Nanobody substitutions against a Mor transcription activator domain-containing protein

The target is the Mor transcription activator domain-containing protein from Ruegeria sp. ANG-R.

Target sequence: MVWKGDMADVADICGEDVALQLCERLPGIVVNVPKVVIETGYITKLDVDIAERLVAGFGGDRVYVPSQRPTFRETFAAIECLVDKGLTVPQIALRLGYTESWVRRCRKKAGAPQIPNKPDPRQLPLF

Starting nanobody, numbered sequentially along the chain: EVQLVESGGGLVEAGGSLRLSCVASGLTISKYAMAWFRQVPGQEREFVSHITRRSGRAYYADSVKGRFTISRDNAKNAMYLQMNELKPDDTAVYYCAADRASSYDYDDDEPYGFWGQGTQVTVSS

Computed backbone of the complex, before any changes:
Amino acid sequence: MVWKGDMADVADICGEDVALQLCERLPGIVVNVPKVVIETGYITKLDVDIAERLVAGFGGDRVYVPSQRPTFRETFAAIECLVDKGLTVPQIALRLGYTESWVRRCRKKAGAPQIPNKPDPRQLPLF
Amino acid sequence: EVQLVESGGGLVEAGGSLRLSCVASGLTISKYAMAWFRQVPGQEREFVSHITRRSGRAYYADSVKGRFTISRDNAKNAMYLQMNELKPDDTAVYYCAADRASSYDYDDDEPYGFWGQGTQVTVSS
């Protein structure tokens, strides 16, 4: 298992199951770990046993939990696959669960040409 | 501002040793995972070694495992790379880097947010 972010330290100090639950329930979150278990904040999203061990090892520290999102490279590859199938930006965003703005920004970052807009633009659901 | 400054590079004969240093200012290295990378001109930057911020667990590329040792000295705010049994293939510019593990909007392609200027290591045959 290759750990990202602070999870290698969490696994070493608190146990692999603590690191796994953080990644499952709090991906992409910076957790300010309280010095004692409290009934508020991100710590309440964890099982009590897990929270107690995290507090014991990292109380008063900040722990970065890696995102479970695909990498930029994986995201761009998925977008381009759908572009190759003829989907418009709104359709790509809906299919992948992103906003149109995010899809366009990813393509701009990669230097890809713009996809033609439809004559009658539609609103997309917000996530 | 944050600065990472590498030193200790130079010319050494094959089989020799060098010790690289990375001194940080504007950040406290004990709060960061730290790494060494190296680069030969015209090639991609290559991972060399990584040390975690809390437990101090060290990781090494297969090409250097057993020959290189990463360490840190929190009192001096410095990280080191002890390079033994050097080979001509180890010739490169060596960079130290600090992991932005505490970044909220972590970009998965650029986990290291701070980089040094590099120090040249040249291993002669």

Every structure and every change in binding described here is a computed prediction; none of it has been measured.

1. We begin with three substitutions in the binder: Arg54 to Gln in CDR2, with Ser103 to Gln and Tyr104 to Trp in CDR3. If the binder undergoes all three, its complex with the target is predicted to form less readily than that of the reference, which here is the starting design. In the reference, Arg54 forms a salt bridge with target Asp61, its side chain hydrogen-bonds to the backbone of Gly57, its own backbone hydrogen-bonds to Asp9, and it rests against Asp9, Ile13 and Phe58. Ser103 and Tyr104 only graze Val30 and Tyr64. The variant's pose is too uncertain to read new contacts from. Gln is neutral and cannot replace the salt bridge, which may be part of the cost, but the three changes are not separated. The reference stays.

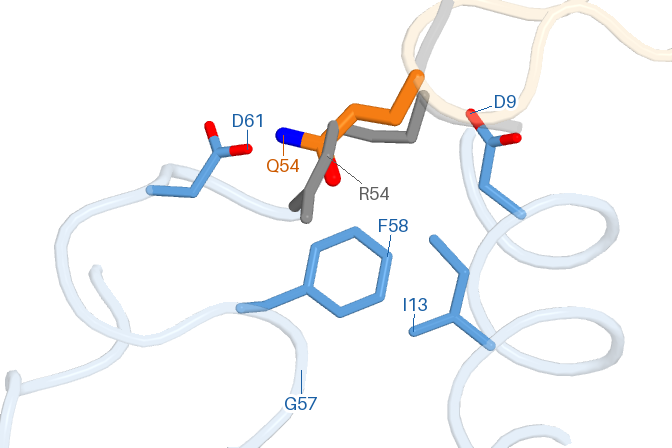
Arg54 to Gln, with the variant laid onto the earlier pose, near target residues Asp9, Ile13, Gly57, Phe58 and Asp61; the old side chain is gray, the new one orange and the target blue. Each close-up shows one of several predicted models, with close polar atoms joined by dashes; the description keeps to bonds found in a majority of the models.

2. The next variant carries Thr52 to Asp and Tyr59 to Phe in CDR2, and Ala101 to Leu in CDR3. The log would read: binder likely looser than the reference. In the reference, the Thr52 side chain hydrogen-bonds to target Asp9, Tyr59 comes lightly near Ala8, and Ala101 sits against Gly5. No reliable pose emerges for the variant, so we can't say what replaces these. One plausible factor is that Asp52 sets a negative charge facing the negative Asp9. The starting design remains the reference.

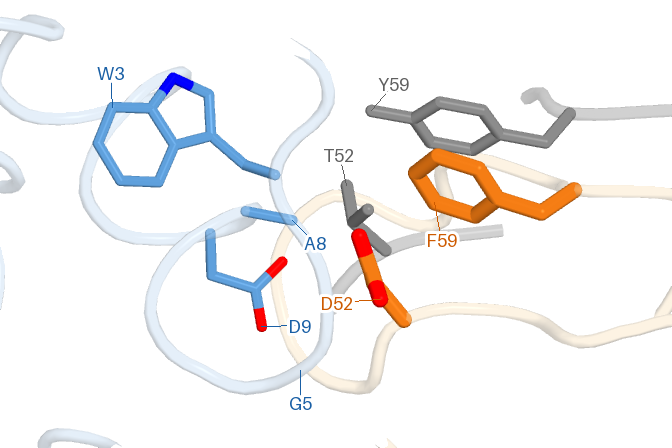
Thr52 to Asp and Tyr59 to Phe, near target residues Trp3, Gly5, Ala8 and Asp9.

3. Now a single substitution, Arg53 to Ser, in CDR2. With this change in the binder, it is likely a poorer binder than the reference. Arg53 makes salt bridges with target Asp6 and Asp61, its side chain hydrogen-bonds to the backbone of Arg62, and its backbone hydrogen-bonds to Asp9. The variant's modelled pose can't be trusted in detail. But Ser is short and uncharged, so it cannot make those salt bridges, and that likely explains the drop. Because nothing else changes, the result belongs to position 53. Arg53 stays.

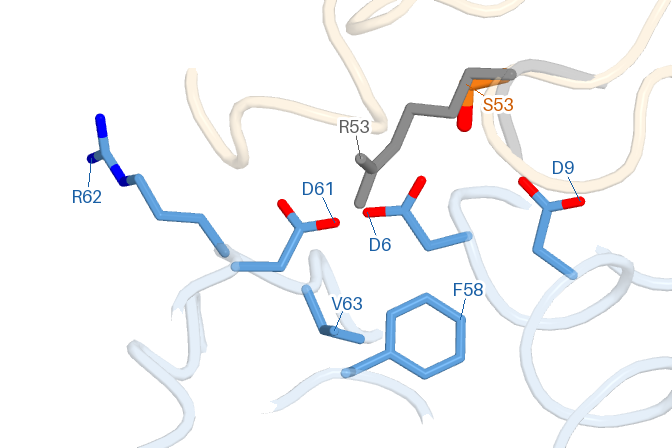
Arg53 to Ser, with the variant laid onto the earlier pose, near target residues Asp6, Asp9, Phe58, Asp61, Arg62 and Val63.

4. Two neighbours in CDR2 change together: Gly56 to Arg and Arg57 to Asn. Swapping in this pair is predicted to leave the binder about as good a binder of the target as before. Here the pose shifts and contacts are traded. Arg57 had a salt bridge with target Asp12; Asn57 instead hydrogen-bonds through its side chain to Asp9 and to the backbone of Ala8. Gly56 hardly met Asp9, whereas Arg56 lies against Asp9, Asp12 and Ile13 and adds a backbone hydrogen bond to Asp9. Tyr59 gains a side-chain hydrogen bond to the backbone of Trp3. Against that, Arg53 loses its backbone hydrogen bond to Asp9, and Ser55 loses both of its own to that residue. The gains and losses may roughly cancel. The pair is not carried forward.

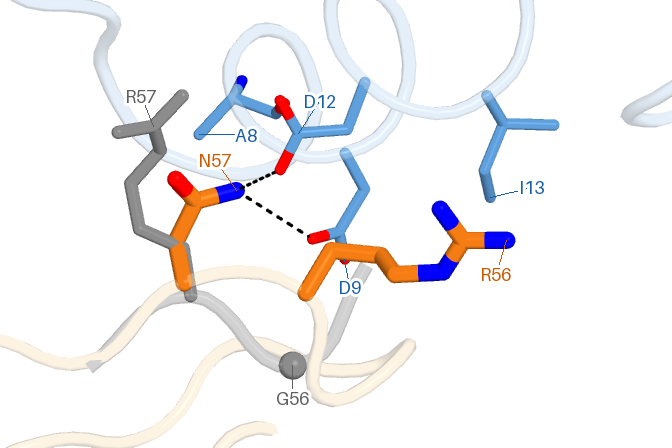
Gly56 to Arg and Arg57 to Asn, with the old binder laid onto the new pose, near target residues Ala8, Asp9, Asp12 and Ile13.

5. This variant combines Ser55 to Tyr in CDR2 with Ala101 to His and Tyr106 to Met in CDR3. Checked in silico, it looks like a binder downgrade. Ser55 is a small residue in close contact with target Asp9 and Asp12: its side chain hydrogen-bonds to both, and its backbone also bonds to Asp9. Ala101 sits against Gly5, and Tyr106 against Tyr64. The new pose is not dependable. Tyr is much bulkier than Ser, so it may not fit where Ser55 did, though the other two substitutions could matter as well. The reference is unchanged.

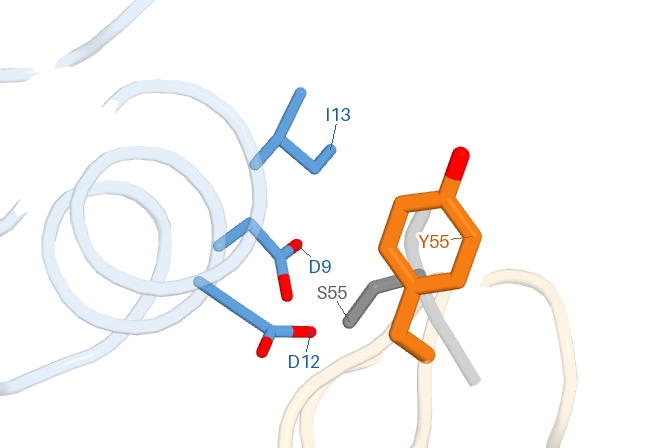
Ser55 to Tyr, near target residues Asp9, Asp12 and Ile13.

6. Two CDR3 substitutions follow: Ser103 to Gly and Tyr104 to Ile. If the binder undergoes both, its complex with the target is predicted to form about as readily. In the reference both residues make only slight contact with Val30 and Tyr64 of the target. Gly103 still touches these lightly, along with Arg62, and Ile104 just reaches Arg62. Nearby, binder Asp108 gains a hydrogen bond to Tyr64. With so little contact at stake before or after, a near-tie is unsurprising. Neither substitution is kept.

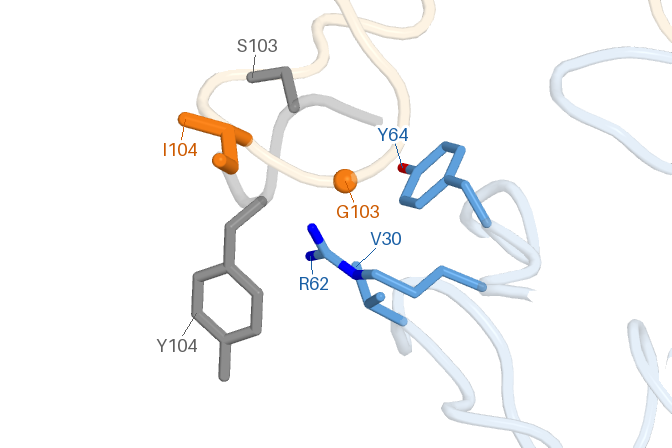
Ser103 to Gly and Tyr104 to Ile, with the old binder laid onto the new pose, near target residues Val30, Arg62 and Tyr64.

7. Here we have one substitution late in CDR3, Pro111 to Met. The log would read: binder likely tighter than the reference. Yet neither Pro111 nor Met111 has a steady contact with the target. What changes is the pose. Ser55 now also rests against Asp9, and Arg57 moves its packing from Asp12 to Ala8. Tyr106 leaves Tyr64, and binder Arg100 ends up near target Arg62, two like charges. That is a mixed list, and it doesn't explain the gain. Met111 is carried forward, and this variant becomes the reference.

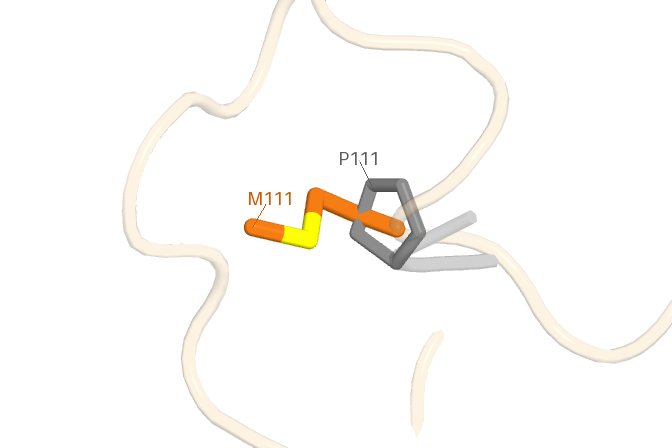
Pro111 to Met, with the old binder laid onto the new pose; no target residue is close enough to be drawn.

8. We return to position 53 with Arg53 to Gln alone. This substitution in the binder likely makes it a far poorer binder than the reference. Arg53 has the same contacts as before: salt bridges with target Asp6 and Asp61, a side-chain hydrogen bond to the backbone of Arg62, and a backbone hydrogen bond to Asp9. Gln is longer than Ser and polar, but it is still neutral, so the likely problem is again the missing positive charge. The variant's pose is unreliable, so its own contacts stay unknown. The Met111 design remains the reference.

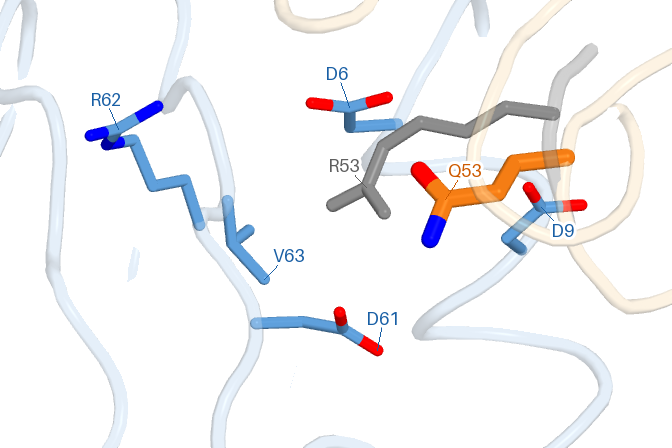
Arg53 to Gln, near target residues Asp6, Asp9, Asp61, Arg62 and Val63.

9. Three CDR2 substitutions come together: Ser55 to Asp, Gly56 to Tyr and Tyr59 to Trp. Swapping them in is predicted to leave the binder a far weaker binder of the target. Ser55 hydrogen-bonds to target Asp9 and Asp12, Gly56 lightly touches Asp9, and the Tyr59 side chain hydrogen-bonds to the backbone of Trp3. No pose for the variant is firm enough to interpret. Asp55 would bring a negative charge up to two aspartates, a likely source of repulsion, but the trial can't apportion blame among the three. None is kept.

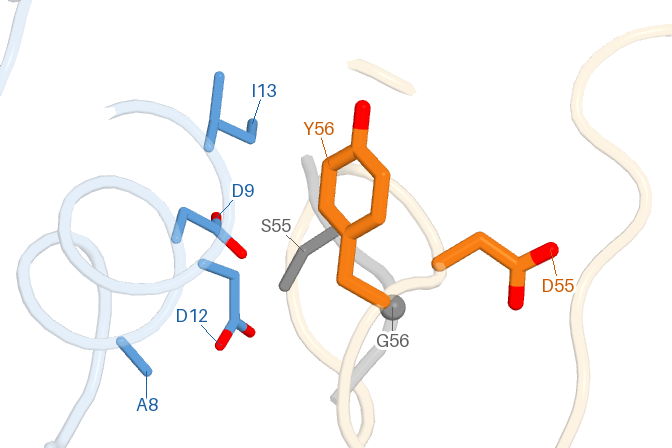
Ser55 to Asp and Gly56 to Tyr, with the variant laid onto the earlier pose, near target residues Ala8, Asp9, Asp12 and Ile13.

10. The next variant pairs Arg53 to Asn in CDR2 with Asp105 to Phe in CDR3. Checked in silico, it looks like a large binder downgrade. Asp105 has only glancing contact with target Thr71 and Phe72, while Arg53 holds the salt bridges with Asp6 and Asp61. Asn, like Ser and Gln, carries no charge to offer them, which fits the earlier results at this position. Still, Phe105 may contribute, and the pose is too doubtful to settle it. The reference stands.

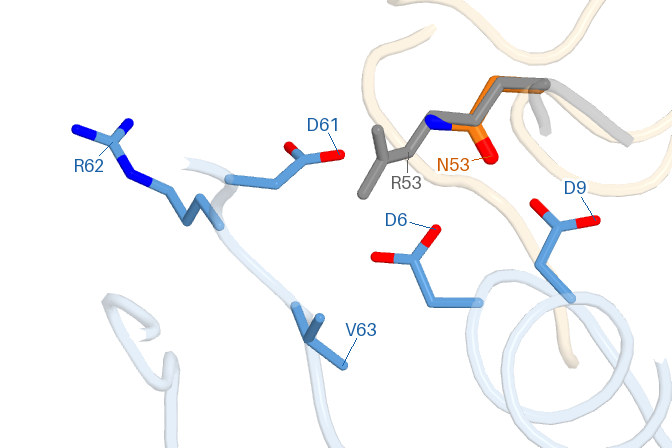
Arg53 to Asn, with the variant laid onto the earlier pose, near target residues Asp6, Asp9, Asp61, Arg62 and Val63.

11. This variant has Ile29 to Phe in CDR1, and Arg100 to Tyr and Ser102 to Gly in CDR3. If the binder undergoes these three, its complex with the target is predicted to form more readily. Arg100 had been close to target Arg62, positive beside positive. Tyr100 lies against Arg62 and hydrogen-bonds to it through its backbone. Ser102 had rested against Asp6; Gly102 makes a backbone-to-backbone hydrogen bond with it. Residue 29 has no steady target contact in either form. There are losses too: binder Asp107 gives up a backbone hydrogen bond to Lys109, and binder Glu110 a salt bridge with Arg105. Removing the like-charge clash probably helps, though the trial does not isolate it. All three are carried forward with Met111 as the new reference.

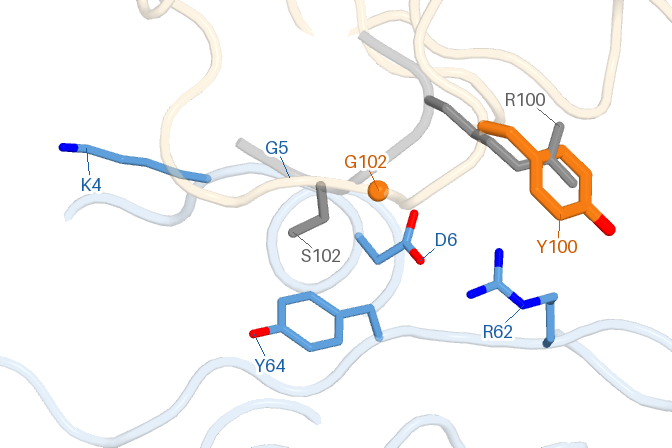
Arg100 to Tyr and Ser102 to Gly, near target residues Lys4, Gly5, Asp6, Arg62 and Tyr64.

12. Now Gly56 to Asn in CDR2 with Tyr100 to Val in CDR3. The log would read: binder likely far looser than the reference. Asn56 touches target Asp9 as lightly as Gly56 did. Val100, however, has no steady target contact, so both the backbone hydrogen bond to Arg62 and the packing against it are gone. Val is smaller than Tyr and lacks its aromatic ring, which may be why it fails to hold Arg62, although the effect of Asn56 is not tested separately. Gly56 and Tyr100 stay.

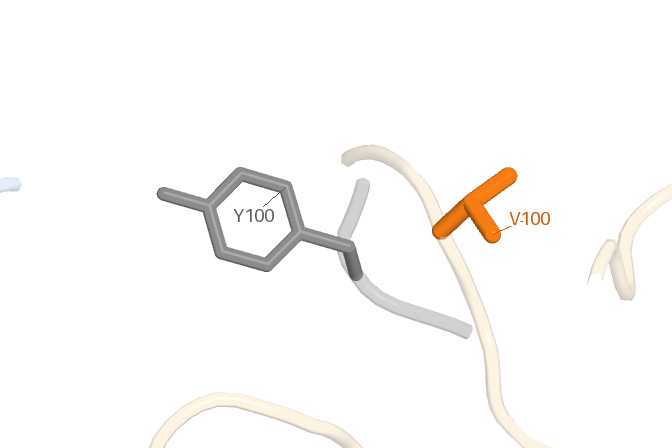
Tyr100 to Val, with the old binder laid onto the new pose; no target residue is close enough to be drawn.

13. Two CDR3 substitutions are made: Ala101 to Ser and Tyr106 to Ile. With them in the binder, it is likely a better binder than the reference. The contacts say little about why. Ser101 skims target Asp6, Arg62 and Tyr64 just as Ala101 did, and Ile106 rests against Lys4 just as Tyr106 did. The one recorded gain is that binder Tyr59 now also lies against Lys4, which seems modest for the result. Ser101 and Ile106 are carried forward, and this variant becomes the reference.

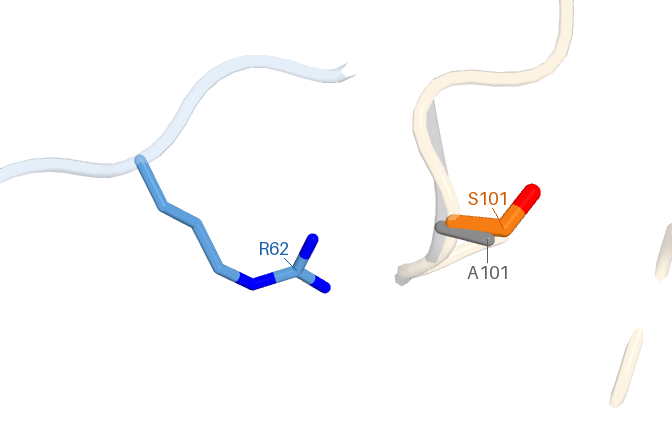
Ala101 to Ser, near target residue Arg62.

14. Here Arg57 to Gly in CDR2 joins Tyr104 to Ile and Ile106 to Glu in CDR3. Swapping in all three is predicted to leave the binder a far weaker binder of the target. Glu106 does gain a salt bridge with Lys4. Elsewhere, Gly57 loses the salt bridge with Asp12, and Ile104 loses the side-chain hydrogen bond that Tyr104 made to the backbone of Val2. The pose shifts, and Ser55 drops its side-chain hydrogen bonds to Asp9 and Asp12. Thr52 and Gly56 pick up small contacts with Gly5 and Asp9. One new charge pair probably doesn't repay the polar contacts lost. The reference is unchanged.

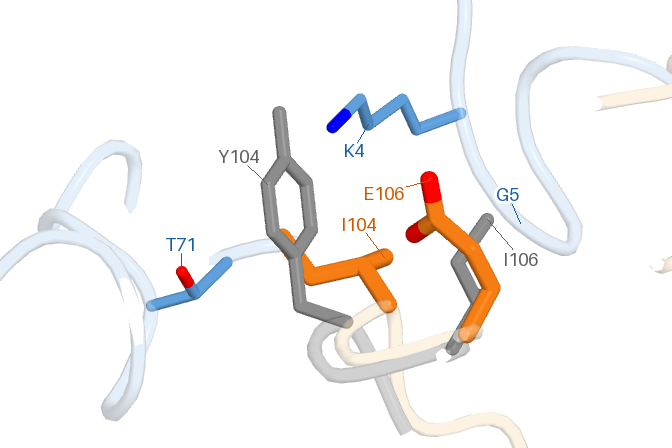
Tyr104 to Ile and Ile106 to Glu, with the old binder laid onto the new pose, near target residues Lys4, Gly5 and Thr71.

15. This variant pairs Arg53 to Tyr in CDR2 with Tyr100 to Glu in CDR3. Checked in silico, it looks like a large binder downgrade. Arg53 still bridges target Asp6 and Asp61, and Tyr100 still lies against Arg62. Tyr53 would be large but uncharged, so it could not replace the salt bridges. Glu100 could in principle attract Arg62, yet the pair as a whole fares badly, and the pose is too uncertain to show what either residue does. Neither is kept.

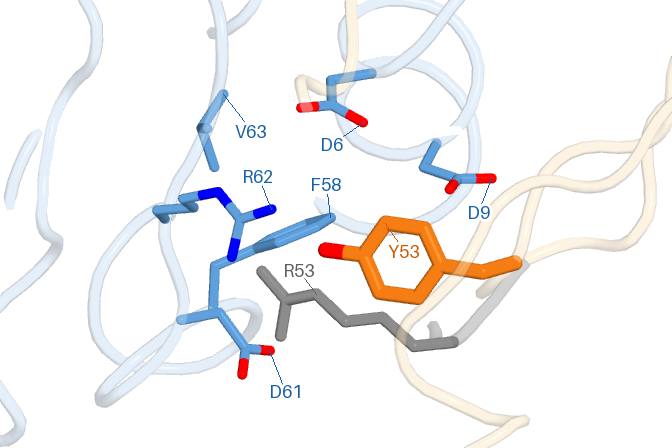
Arg53 to Tyr, near target residues Asp6, Asp9, Phe58, Asp61, Arg62 and Val63.

The overall best is therefore the variant from paragraph 13, predicted to bind far better than the start. It carries Ile29 to Phe, Arg100 to Tyr, Ala101 to Ser, Ser102 to Gly, Tyr106 to Ile and Pro111 to Met.

Best design: EVQLVESGGGLVEAGGSLRLSCVASGLTFSKYAMAWFRQVPGQEREFVSHITRRSGRAYYADSVKGRFTISRDNAKNAMYLQMNELKPDDTAVYYCAADYSGSYDIDDDEMYGFWGQGTQVTVSS

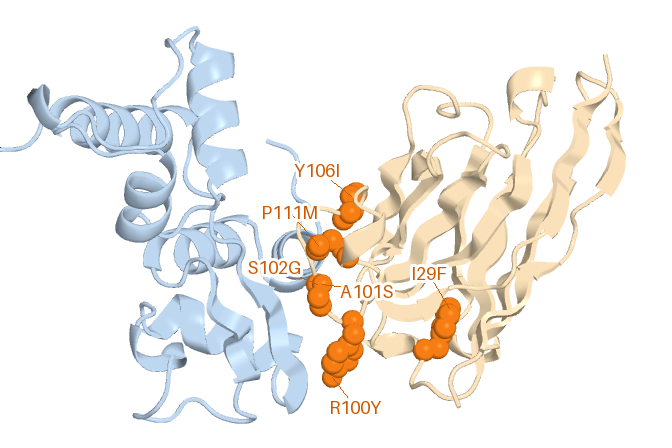
The whole final complex, with the target pale blue, the binder pale orange, and the side chains that differ from the start as orange spheres.

So what does this target want from a binder? The predictions favor a positive, hydrogen-bonding CDR2 against an acidic patch. Arg53 is the clearest case: Ser and Gln each fail alone, and Asn and Tyr fail in company, so keep Arg there to meet Asp6 and Asp61. Arg54, facing Asp61, and Thr52, bonded to Asp9, look worth keeping, though each was changed only once and alongside others. Position 55 seems to want something small and polar such as Ser, between Asp9 and Asp12; Tyr and Asp both sit in losing combinations. Arg57 pairs with Asp12, but Asn is tolerated when Arg56 comes with it.

In CDR3, the predictions favor Tyr100 against Arg62, rather than Arg, Val or Glu, though always in mixed variants. Tyr104 is useful but less certain, since Ile there was harmless in one setting and part of a loss in another. Ile106 suits the side of Lys4, and trading it for a charge pair did not pay in the one combination tried. Met111 helps without touching the target, for reasons the contacts don't show. Above all, avoid removing positive charge that faces Asp6 and Asp61, and be wary of adding negative charge beside Asp9 and Asp12.